Engineer: What part of the target does this nanobody cover? These are the chains, each numbered sequentially from its first residue as shown.
Target, acyl carrier protein from Acidobacteriota: MTPTQETIRQTLAPMALAPLPDDEEVSLFEAGVLDSFGLLEAIARLETAFGVKVPDADLVPRRFETLGKIERYFESRRSVAAG
Starting nanobody: QVQLQESGGGLVAAGGSLRLSCAASGNISRFLAMGWYRQAPGKERELVASIFNEELINYADSVKGRFTISRDNAKNTVYLAMASLKPEDTAVYYCAAVVTPGGGGGYSLSESKQYWGQGTQVTVSS

Modelled complex:
Amino acid sequence: MTPTQETIRQTLAPMALAPLPDDEEVSLFEAGVLDSFGLLEAIARLETAFGVKVPDADLVPRRFETLGKIERYFESRRSVAAG
Amino acid sequence: QVQLQESGGGLVAAGGSLRLSCAASGNISRFLAMGWYRQAPGKERELVASIFNEELINYADSVKGRFTISRDNAKNTVYLAMASLKPEDTAVYYCAAVVTPGGGGGYSLSESKQYWGQGTQVTVSS
Repeated sequence: MTPTQETIRQTLAPMALAPLPDDEEVSLFEAGVLDSFGLLEAIARLETAFGVKVPDADLVPRRFETLGKIERYFESRRSVAAG
Repeated sequence: QVQLQESGGGLVAAGGSLRLSCAASGNISRFLAMGWYRQAPGKERELVASIFNEELINYADSVKGRFTISRDNAKNTVYLAMASLKPEDTAVYYCAAVVTPGGGGGYSLSESKQYWGQGTQVTVSS
């Protein structure tokens, strides 16, 4: 498990409505882990955890619906900021 | 300030239908999420239905197939159409919304606020 994925799971675990899936490609909505309001709160906590702001234009459900997508998003944002 | 006002609650016989409305007003740039919660006597408040960014819709398992959430962007209003109502649907129904502040800014999610309406009673008689 990458450090980024570990941080994501640690950040989301306290607010999860069901166990976080081991499979990073499982939809957090379909698995019942987060609802729409929960996902928005999750993104806000992840912004703080990674020191990255998520632009309003990026706030679409499909970008954040799985643990894998979340990891890829925040990794790409940190790479751009570093570069 | 954002204000949410529910309407459409009341008493209805089992098997009946109701349509709840929630009108939002105030200084709103964008609605990120809108939805409905309910709280029955002696129970915790639970999510009934929500819309994230006009695209992703969630329903509680107990209402799937019977309730439909929808939104009228021109009126800043969210609806909950409730059909095939059961006595266990009896609860106070609350509208909730998460909005971005007026004046733009794509970074304000950690400063966005969740707002609540005052609630509307739905009572389903057997």

Analyst: It covers a mostly helical face with a greasy center: F37, L39, L40, I43, A44, L59 and P61. Charged residues ring it, with E47, D56 and E65 negative and K53 and R62 positive. S36 sits at the edge; acyl carrier proteins hold their cargo on a cofactor attached to a conserved serine. All three binder loops take part, plus framework residues Y37 and L47 near F37. Everything here, poses and binding outcomes alike, comes from a structure prediction model, not from an experiment.

Engineer: Trial 1 is F52L/Y107V. F52, in CDR2, lies against S36, L39, L40 and P61; Y107, in CDR3, only grazes V54. True or false: relative to the incumbent, this pair would favor binding to the target.

Analyst: False; predicted binding would be unaffected, so the incumbent stays. L52 still rests on L40 and P61, and V107 grazes D56. L109 and S110 gain backbone hydrogen bonds to E47, while R30, L32 and E55 each lose a contact. Leucine is smaller than phenylalanine but still greasy, which probably helps it pass.

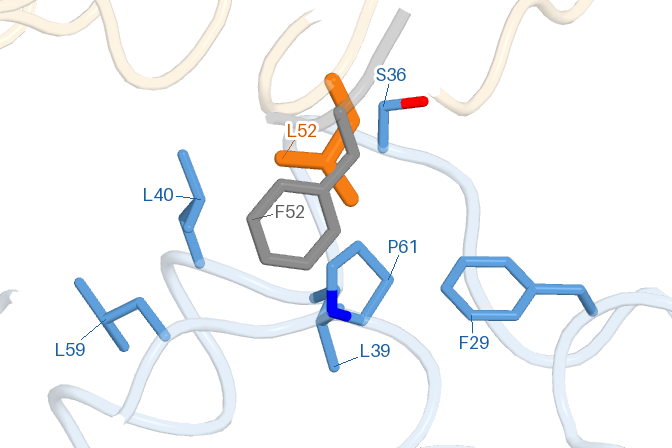
F52L in close-up, with the old side chain gray, the new one orange and target residues F29, S36, L39, L40, L59 and P61 blue. In every panel, a dashed line is a polar contact in that particular model; a bond that most other predictions lack is treated as absent in the text.

Engineer: Trial 2 is L109P/Q114K, both in CDR3. L109 nestles among L40, I43, A44 and L59, and Q114 leans on F37. What's the binding verdict?

Analyst: Favorable: plainly stronger binding is predicted, and this becomes the incumbent. P109 keeps I43, A44 and L59 but lets go of L40; K114 still lies along F37. S108 now hydrogen-bonds to E47, and S110 reaches A44 and E47, though R30 loses its hydrogen bonds to the backbone of D56 and L59. The new polar contacts at E47 may outweigh that loss, but the two substitutions can't be separated.

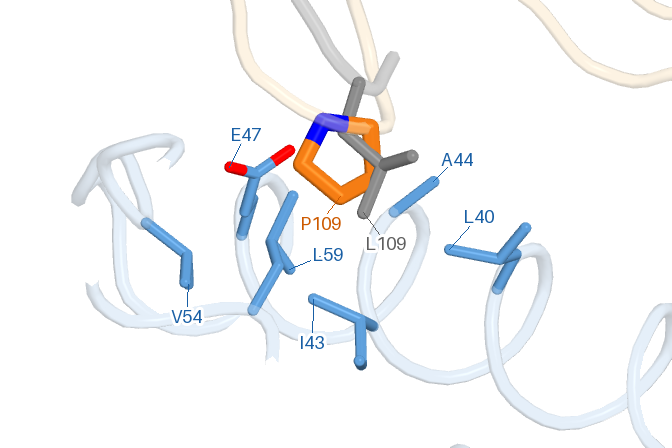
L109P in close-up, with target residues L40, I43, A44, E47, V54 and L59.

Engineer: Trial 3 is V98Q/Y107H, again in CDR3. V98 sits against F37 and L40, while Y107 brushes V54 and D56. What happens to binding of the target when the binder carries this pair?

Analyst: Binding probably stays level, and the incumbent is kept. Q98 covers the same F37 and L40, and H107 settles on D56. E111 gains a salt bridge with K53 as S110 loses its hydrogen bond there. Glutamine is polar but similar in reach, which may be why the swap is tolerated.

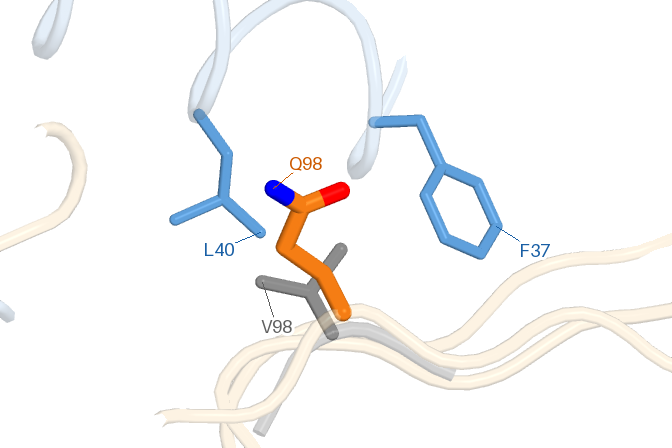
V98Q in close-up, with target residues F37 and L40.

Engineer: Trial 4 is L32M/S110A. L32, in CDR1, touches L40 and L59. S110, in CDR3, sits on A44 and hydrogen-bonds to E47 and K53, using its backbone as well toward E47. True or false: relative to the incumbent, this would favor binding.

Analyst: False; it would disfavor binding, by a plain margin in the prediction. The incumbent stays. The variant has no reliably placed pose, so there are no new contacts to read. Alanine loses serine's hydroxyl and offers little in return, a possible cost, but L32M may share the blame.

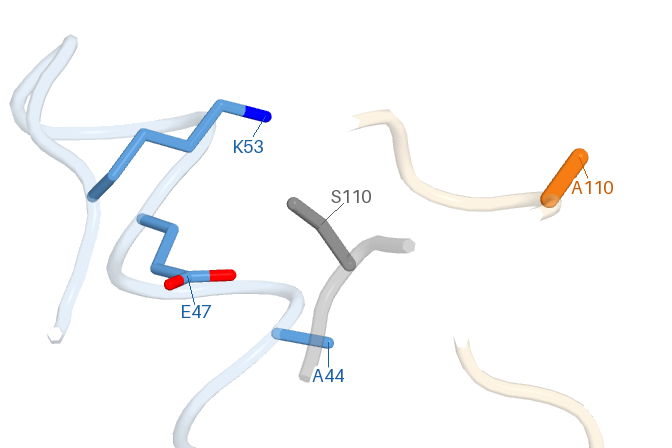
S110A laid onto the earlier design's pose, with target residues A44, E47 and K53.

Engineer: Trial 5 is I51E/Y107V. I51, in CDR2, just reaches S36, and Y107 lightly meets V54 and D56. What's the binding verdict?

Analyst: Indifferent: no real change is predicted, and the incumbent holds. E51 has the same slight contact with S36, and V107 skims V54, P55 and D56. F52 adds I43, P109 adds L40, and E111 pairs with K53. Since neither replaced side chain held the target firmly, there was probably little to lose.

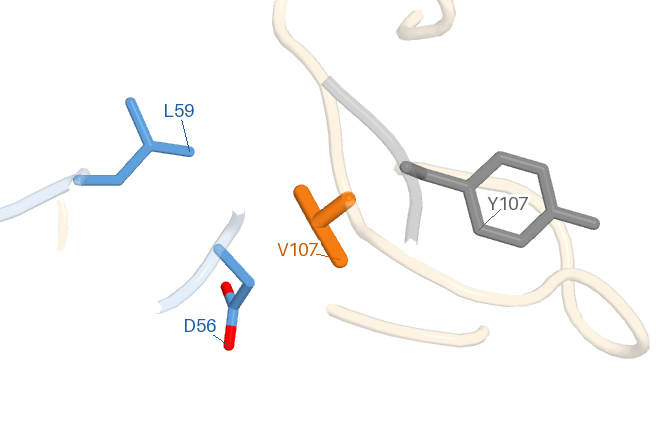
Y107V in close-up, with target residues D56 and L59.

Engineer: Trial 6 is L56E/P109E. L56, in CDR2, rests on F29 and P61; P109, in CDR3, rests on I43, A44 and L59. What happens to binding with both in place?

Analyst: Binding probably deteriorates, and by a large margin, so the incumbent stays. The model can't place this variant dependably, leaving no contacts to compare. The likely reason is charge: both substitutions put a negative side chain where the target is greasy. Which one does more harm is unknown.

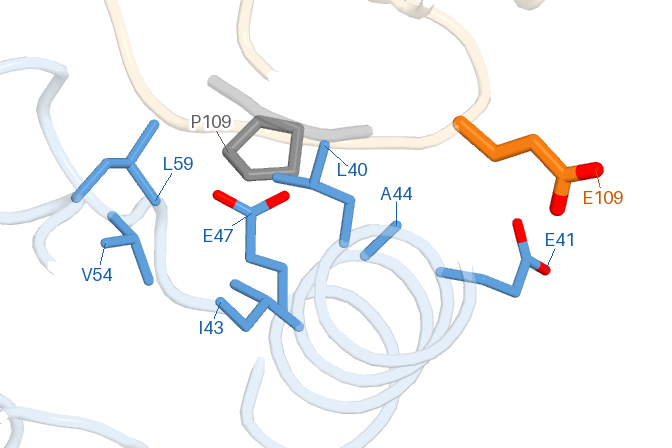
P109E laid onto the earlier design's pose, with target residues L40, E41, I43, A44, E47, V54 and L59.

Engineer: Trial 7 is R30K/S108R. R30, in CDR1, lies on D56 and forms a salt bridge with it. S108, in CDR3, hydrogen-bonds to E47 and touches K53. True or false: relative to the incumbent, the pair would favor binding.

Analyst: False; the prediction is plainly weaker binding, and the incumbent stays. K30 only skims D56, and R108 lies against K53. Y107 gains D56 and L59, but S110 loses A44 and K53. Two positive charges crowding together at R108 and K53 probably hurt, though R30K also gives up a salt bridge.

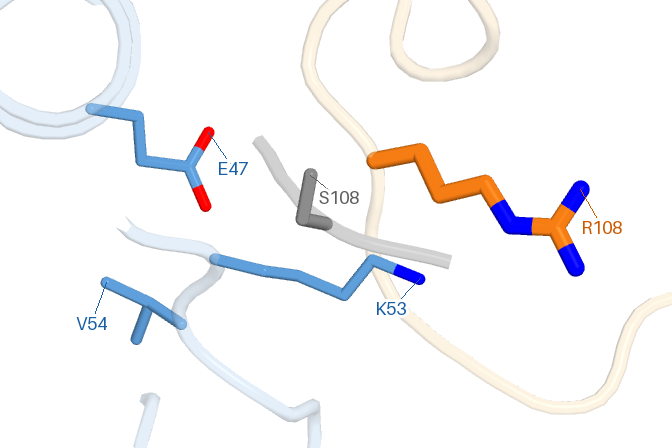
S108R in close-up, with target residues E47, K53 and V54.

Engineer: Trial 8 is E55Y/T100I. E55, in CDR2, sits on P61 and forms a salt bridge with R62; T100, in CDR3, has no lasting contact with the target. What's the binding verdict?

Analyst: Favorable: plainly stronger binding is predicted, and the pair joins the incumbent. Yet neither Y55 nor I100 shows a lasting contact here. The gains are elsewhere: Y107 and E111 lie on K53, and S110 meets E47. R30 loses its hold on D56, and N58 loses contacts with D35 and S36. The contacts at the changed positions don't explain the improvement.

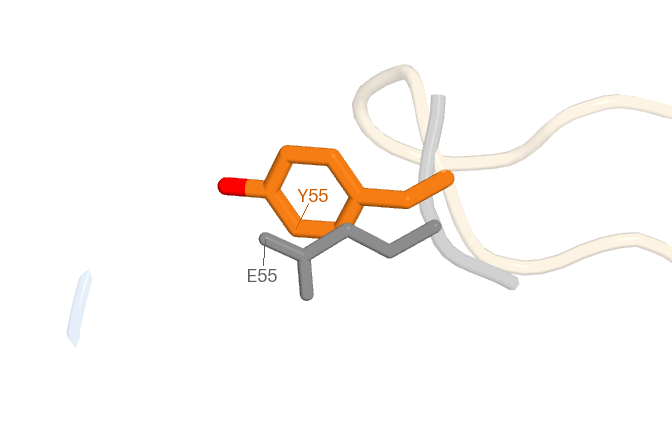
E55Y, with the old binder laid onto the new pose; no target residue is close enough to be drawn.

Engineer: Trial 9 is Y107R/S108N in CDR3. Y107 now rests on K53 and P55, and S108 hydrogen-bonds to E47. What happens to binding?

Analyst: Binding probably deteriorates, with a large predicted drop, and the incumbent is kept. No trustworthy pose emerges, so the new contacts are unknown. Arginine brings a positive charge toward K53, a likely source of repulsion, but S108N is not tested apart from it.

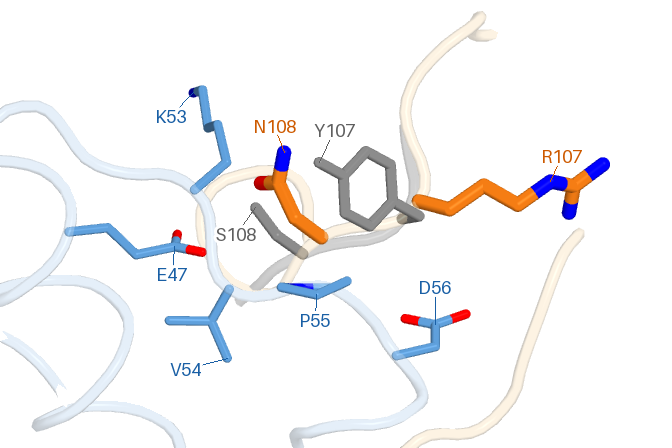
S108N and Y107R in close-up, with target residues E47, K53, V54, P55 and D56.

Engineer: Trial 10 is Y107V/S110D. Y107 covers K53 and P55. S110 sits on A44 and E47, with hydrogen bonds to E47 from both side chain and backbone. True or false: relative to the incumbent, this would favor binding.

Analyst: False; it would disfavor binding, and strongly, according to the prediction. The incumbent remains. Again the pose is too uncertain to yield contacts. Aspartate would set a negative charge beside E47, so repulsion is a fair inference. Y107V was level in earlier pairs, but there Y107 had less contact to lose.

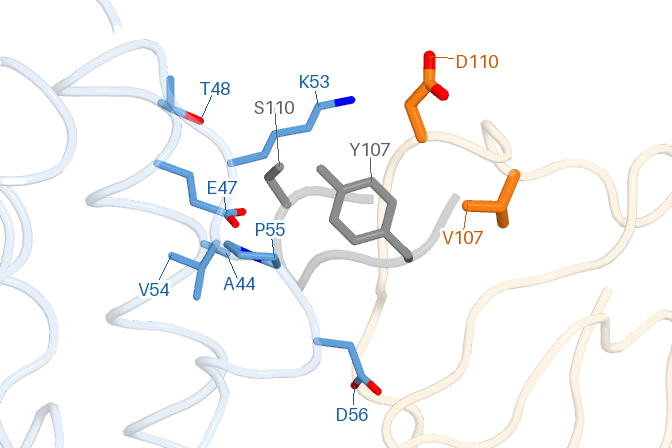
S110D and Y107V laid onto the earlier design's pose, with target residues A44, E47, T48, K53, V54, P55 and D56.

Engineer: Trial 11 is M34D/F52V. M34, in CDR1, grazes F37; F52, in CDR2, lies across L39, L40, L59 and P61. What's the binding verdict?

Analyst: Unfavorable: much weaker binding is predicted, and the incumbent stays. The variant's pose is unreliable, so its contacts can't be listed. Valine is much smaller than phenylalanine and would probably cover less of the greasy patch, while M34D adds a charge near F37. The trial doesn't divide the loss between them.

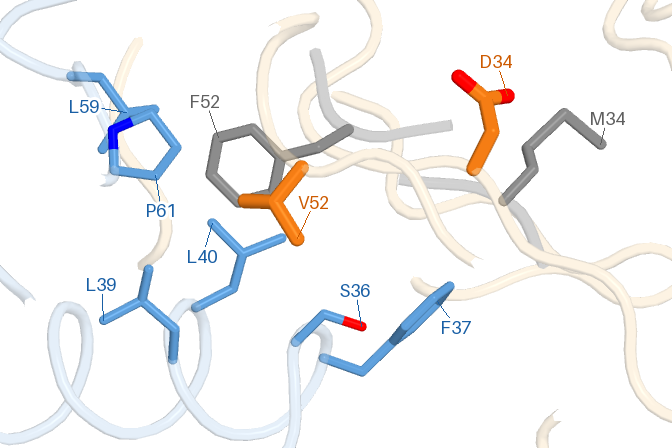
F52V and M34D in close-up, with target residues S36, F37, L39, L40, L59 and P61.

Engineer: Trial 12 is Y107H/E111Q. Y107 rests on K53 and P55, and E111, also in CDR3, forms a salt bridge with K53. What happens to binding when both change?

Analyst: Binding probably deteriorates by a large margin, so the incumbent is unchanged. H107 only skims V54 and D56, and Q111 has no lasting contact, although N58 gains a hydrogen bond to S36. Glutamine is neutral and can't form the salt bridge, which probably contributes alongside the lost tyrosine contacts.

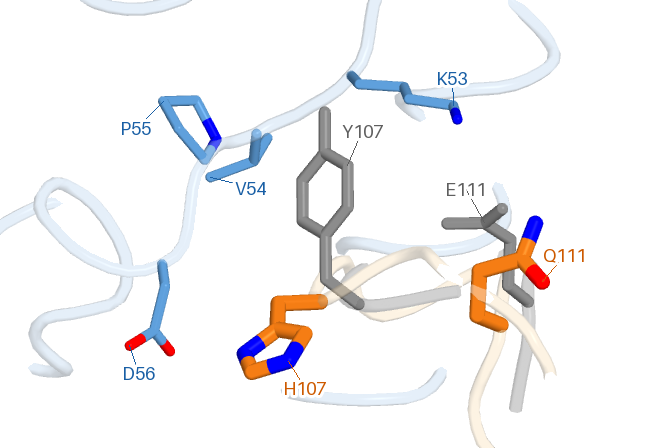
Y107H and E111Q in close-up, with target residues K53, V54, P55 and D56.

Engineer: Trial 13 is Y107N/P109L. Y107 covers K53 and P55; P109 touches I43, A44 and L59. True or false: relative to the incumbent, the pair would favor binding.

Analyst: False; it would plainly disfavor binding in the prediction, and the incumbent stays. L109 keeps all of P109's contacts and adds E47, so lost contact there isn't the explanation. N107 only grazes D56, and S108 and S110 lose hydrogen bonds to E47. Asparagine's smaller, non-aromatic side chain may be part of the cost.

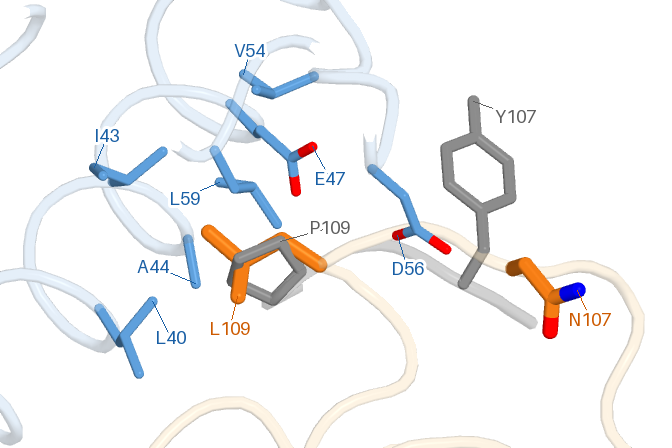
P109L and Y107N in close-up, with target residues L40, I43, A44, E47, V54, D56 and L59.

Engineer: Trial 14 is F52Y/Y107D. F52 sits on L39, L40, L59 and P61, and Y107 on K53 and P55. What's the binding verdict?

Analyst: Unfavorable: much weaker binding is predicted, and the incumbent holds. There is no dependable pose to compare. Tyrosine brings a polar hydroxyl to a greasy site, one plausible cost, but Y107D removes an aromatic ring at the same time, so the cause stays open.

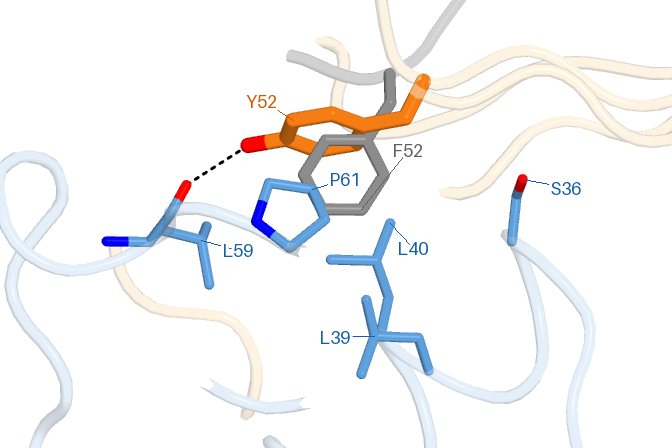
F52Y in close-up, with target residues S36, L39, L40, L59 and P61.

Engineer: Trial 15 is N53D/G106D. N53, in CDR2, lightly meets D56 and L59; G106, in CDR3, has no lasting contact. What happens to binding?

Analyst: Binding probably improves, and the predicted gain is large. This is the new incumbent. D53 rests on P61, and D106 just reaches K53. R30 regains hydrogen bonds to the backbone of D56 and L59, and A33 meets S36, while F52, Y107 and S110 each give up a contact. Opposite charges at D106 and K53 may help, but neither substitution is isolated.

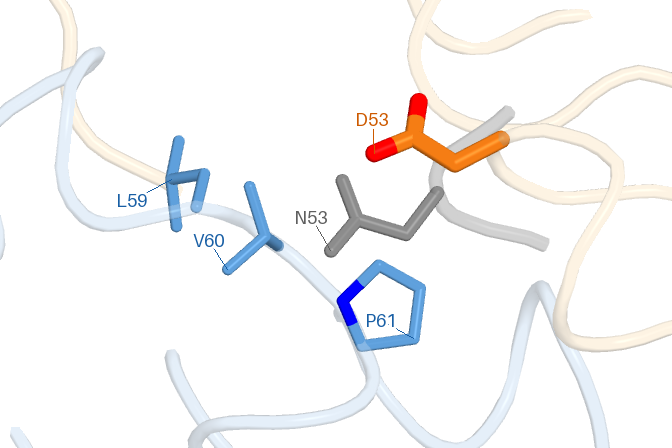
N53D, with the old binder laid onto the new pose and target residues L59, V60 and P61.

Engineer: Trial 16 is G102N/S110L in CDR3. G102 has no lasting contact. S110 hydrogen-bonds to the backbone of A44 and, through side chain and backbone, to E47. True or false: relative to the incumbent, this would favor binding.

Analyst: False; predicted binding would be unaffected, and the incumbent stays. N102 still has no lasting contact. L110 rests on A44 without the hydrogen bonds, and E111 loses its salt bridge with K53. Leucine's greasy contact with A44 may offset what serine gave up.

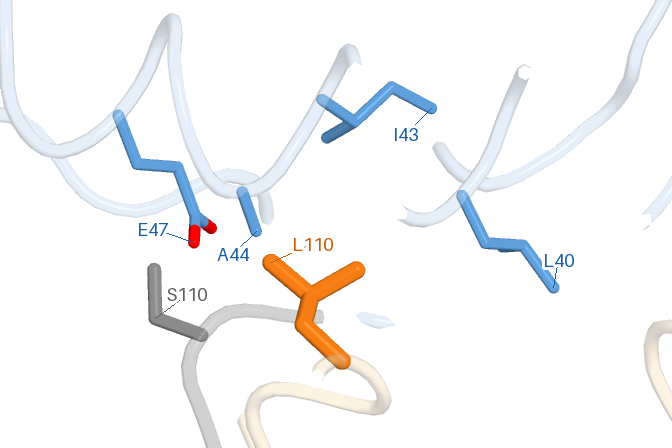
S110L, with the old binder laid onto the new pose and target residues L40, I43, A44 and E47.

Engineer: Trial 17 is S108E/S110L. S108 hydrogen-bonds to E47 and touches K53; S110 has the same A44 and E47 bonds as before. What's the binding verdict?

Analyst: Unfavorable: plainly weaker binding is predicted, and the incumbent is kept. E108 only grazes K53, L110 sits on I43 and A44, and P109 loses I43, A44 and L59. A negative side chain near E47 probably repels it. S110L was level beside G102N, which points toward S108E without proving it.

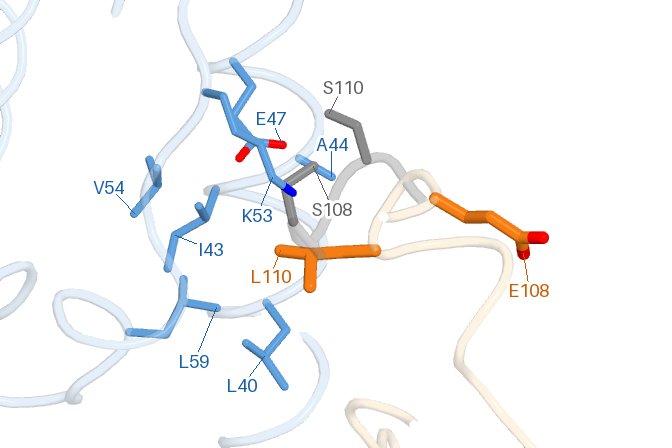
S110L and S108E in close-up, with target residues L40, I43, A44, E47, K53, V54 and L59.

Engineer: Which design finishes as the best?

Analyst: The incumbent from trial 15, which carries L109P/Q114K, E55Y/T100I and N53D/G106D. It is predicted to bind far better than the start; whether it really binds is unknown.
Final nanobody: QVQLQESGGGLVAAGGSLRLSCAASGNISRFLAMGWYRQAPGKERELVASIFDEYLINYADSVKGRFTISRDNAKNTVYLAMASLKPEDTAVYYCAAVVIPGGGGDYSPSESKKYWGQGTQVTVSS

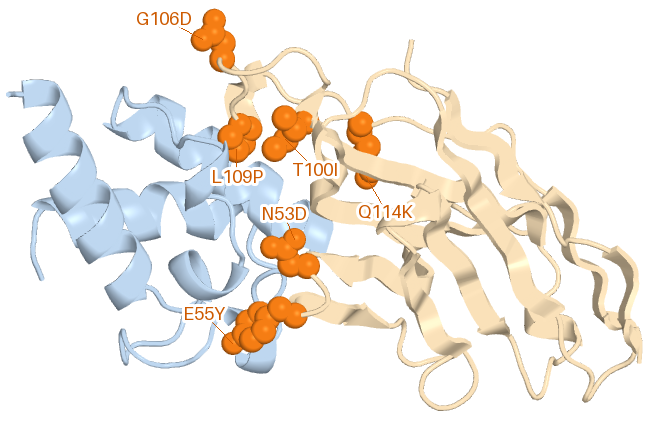
The whole final complex, target pale blue and binder pale orange, with side chains that differ from the start as orange spheres.

Engineer: What does this target want from a binder?

Analyst: The predictions favor greasy side chains over its greasy center. F52 and L56 cover L39, L40 and P61, L32 covers L40 and L59, and P109 covers I43, A44 and L59. Leucine passes at 52, while valine and tyrosine appear only in losing pairs; glutamate at 56 and 109 together is a large predicted loss. V98 is more forgiving, since glutamine is level there.

Around that center, charge matters. Near E47, the predictions favor small, polar S108 and S110, and disfavor pairs that bring in an acid. Leucine at 110 can be tolerated. Near K53, they favor acidic E111 and, less certainly, D106, and they disfavor pairs that add arginine at 107 or 108. R30 suits D56. Y107 looks replaceable early on, but once Y55 and I100 are present every pair that changes it loses.

In the final model, Y55 does reach F29, P61, R62 and E65, so an aromatic side chain suits that edge, with D53 beside it on P61. Most of these substitutions were tried in pairs, so they are leads to test singly.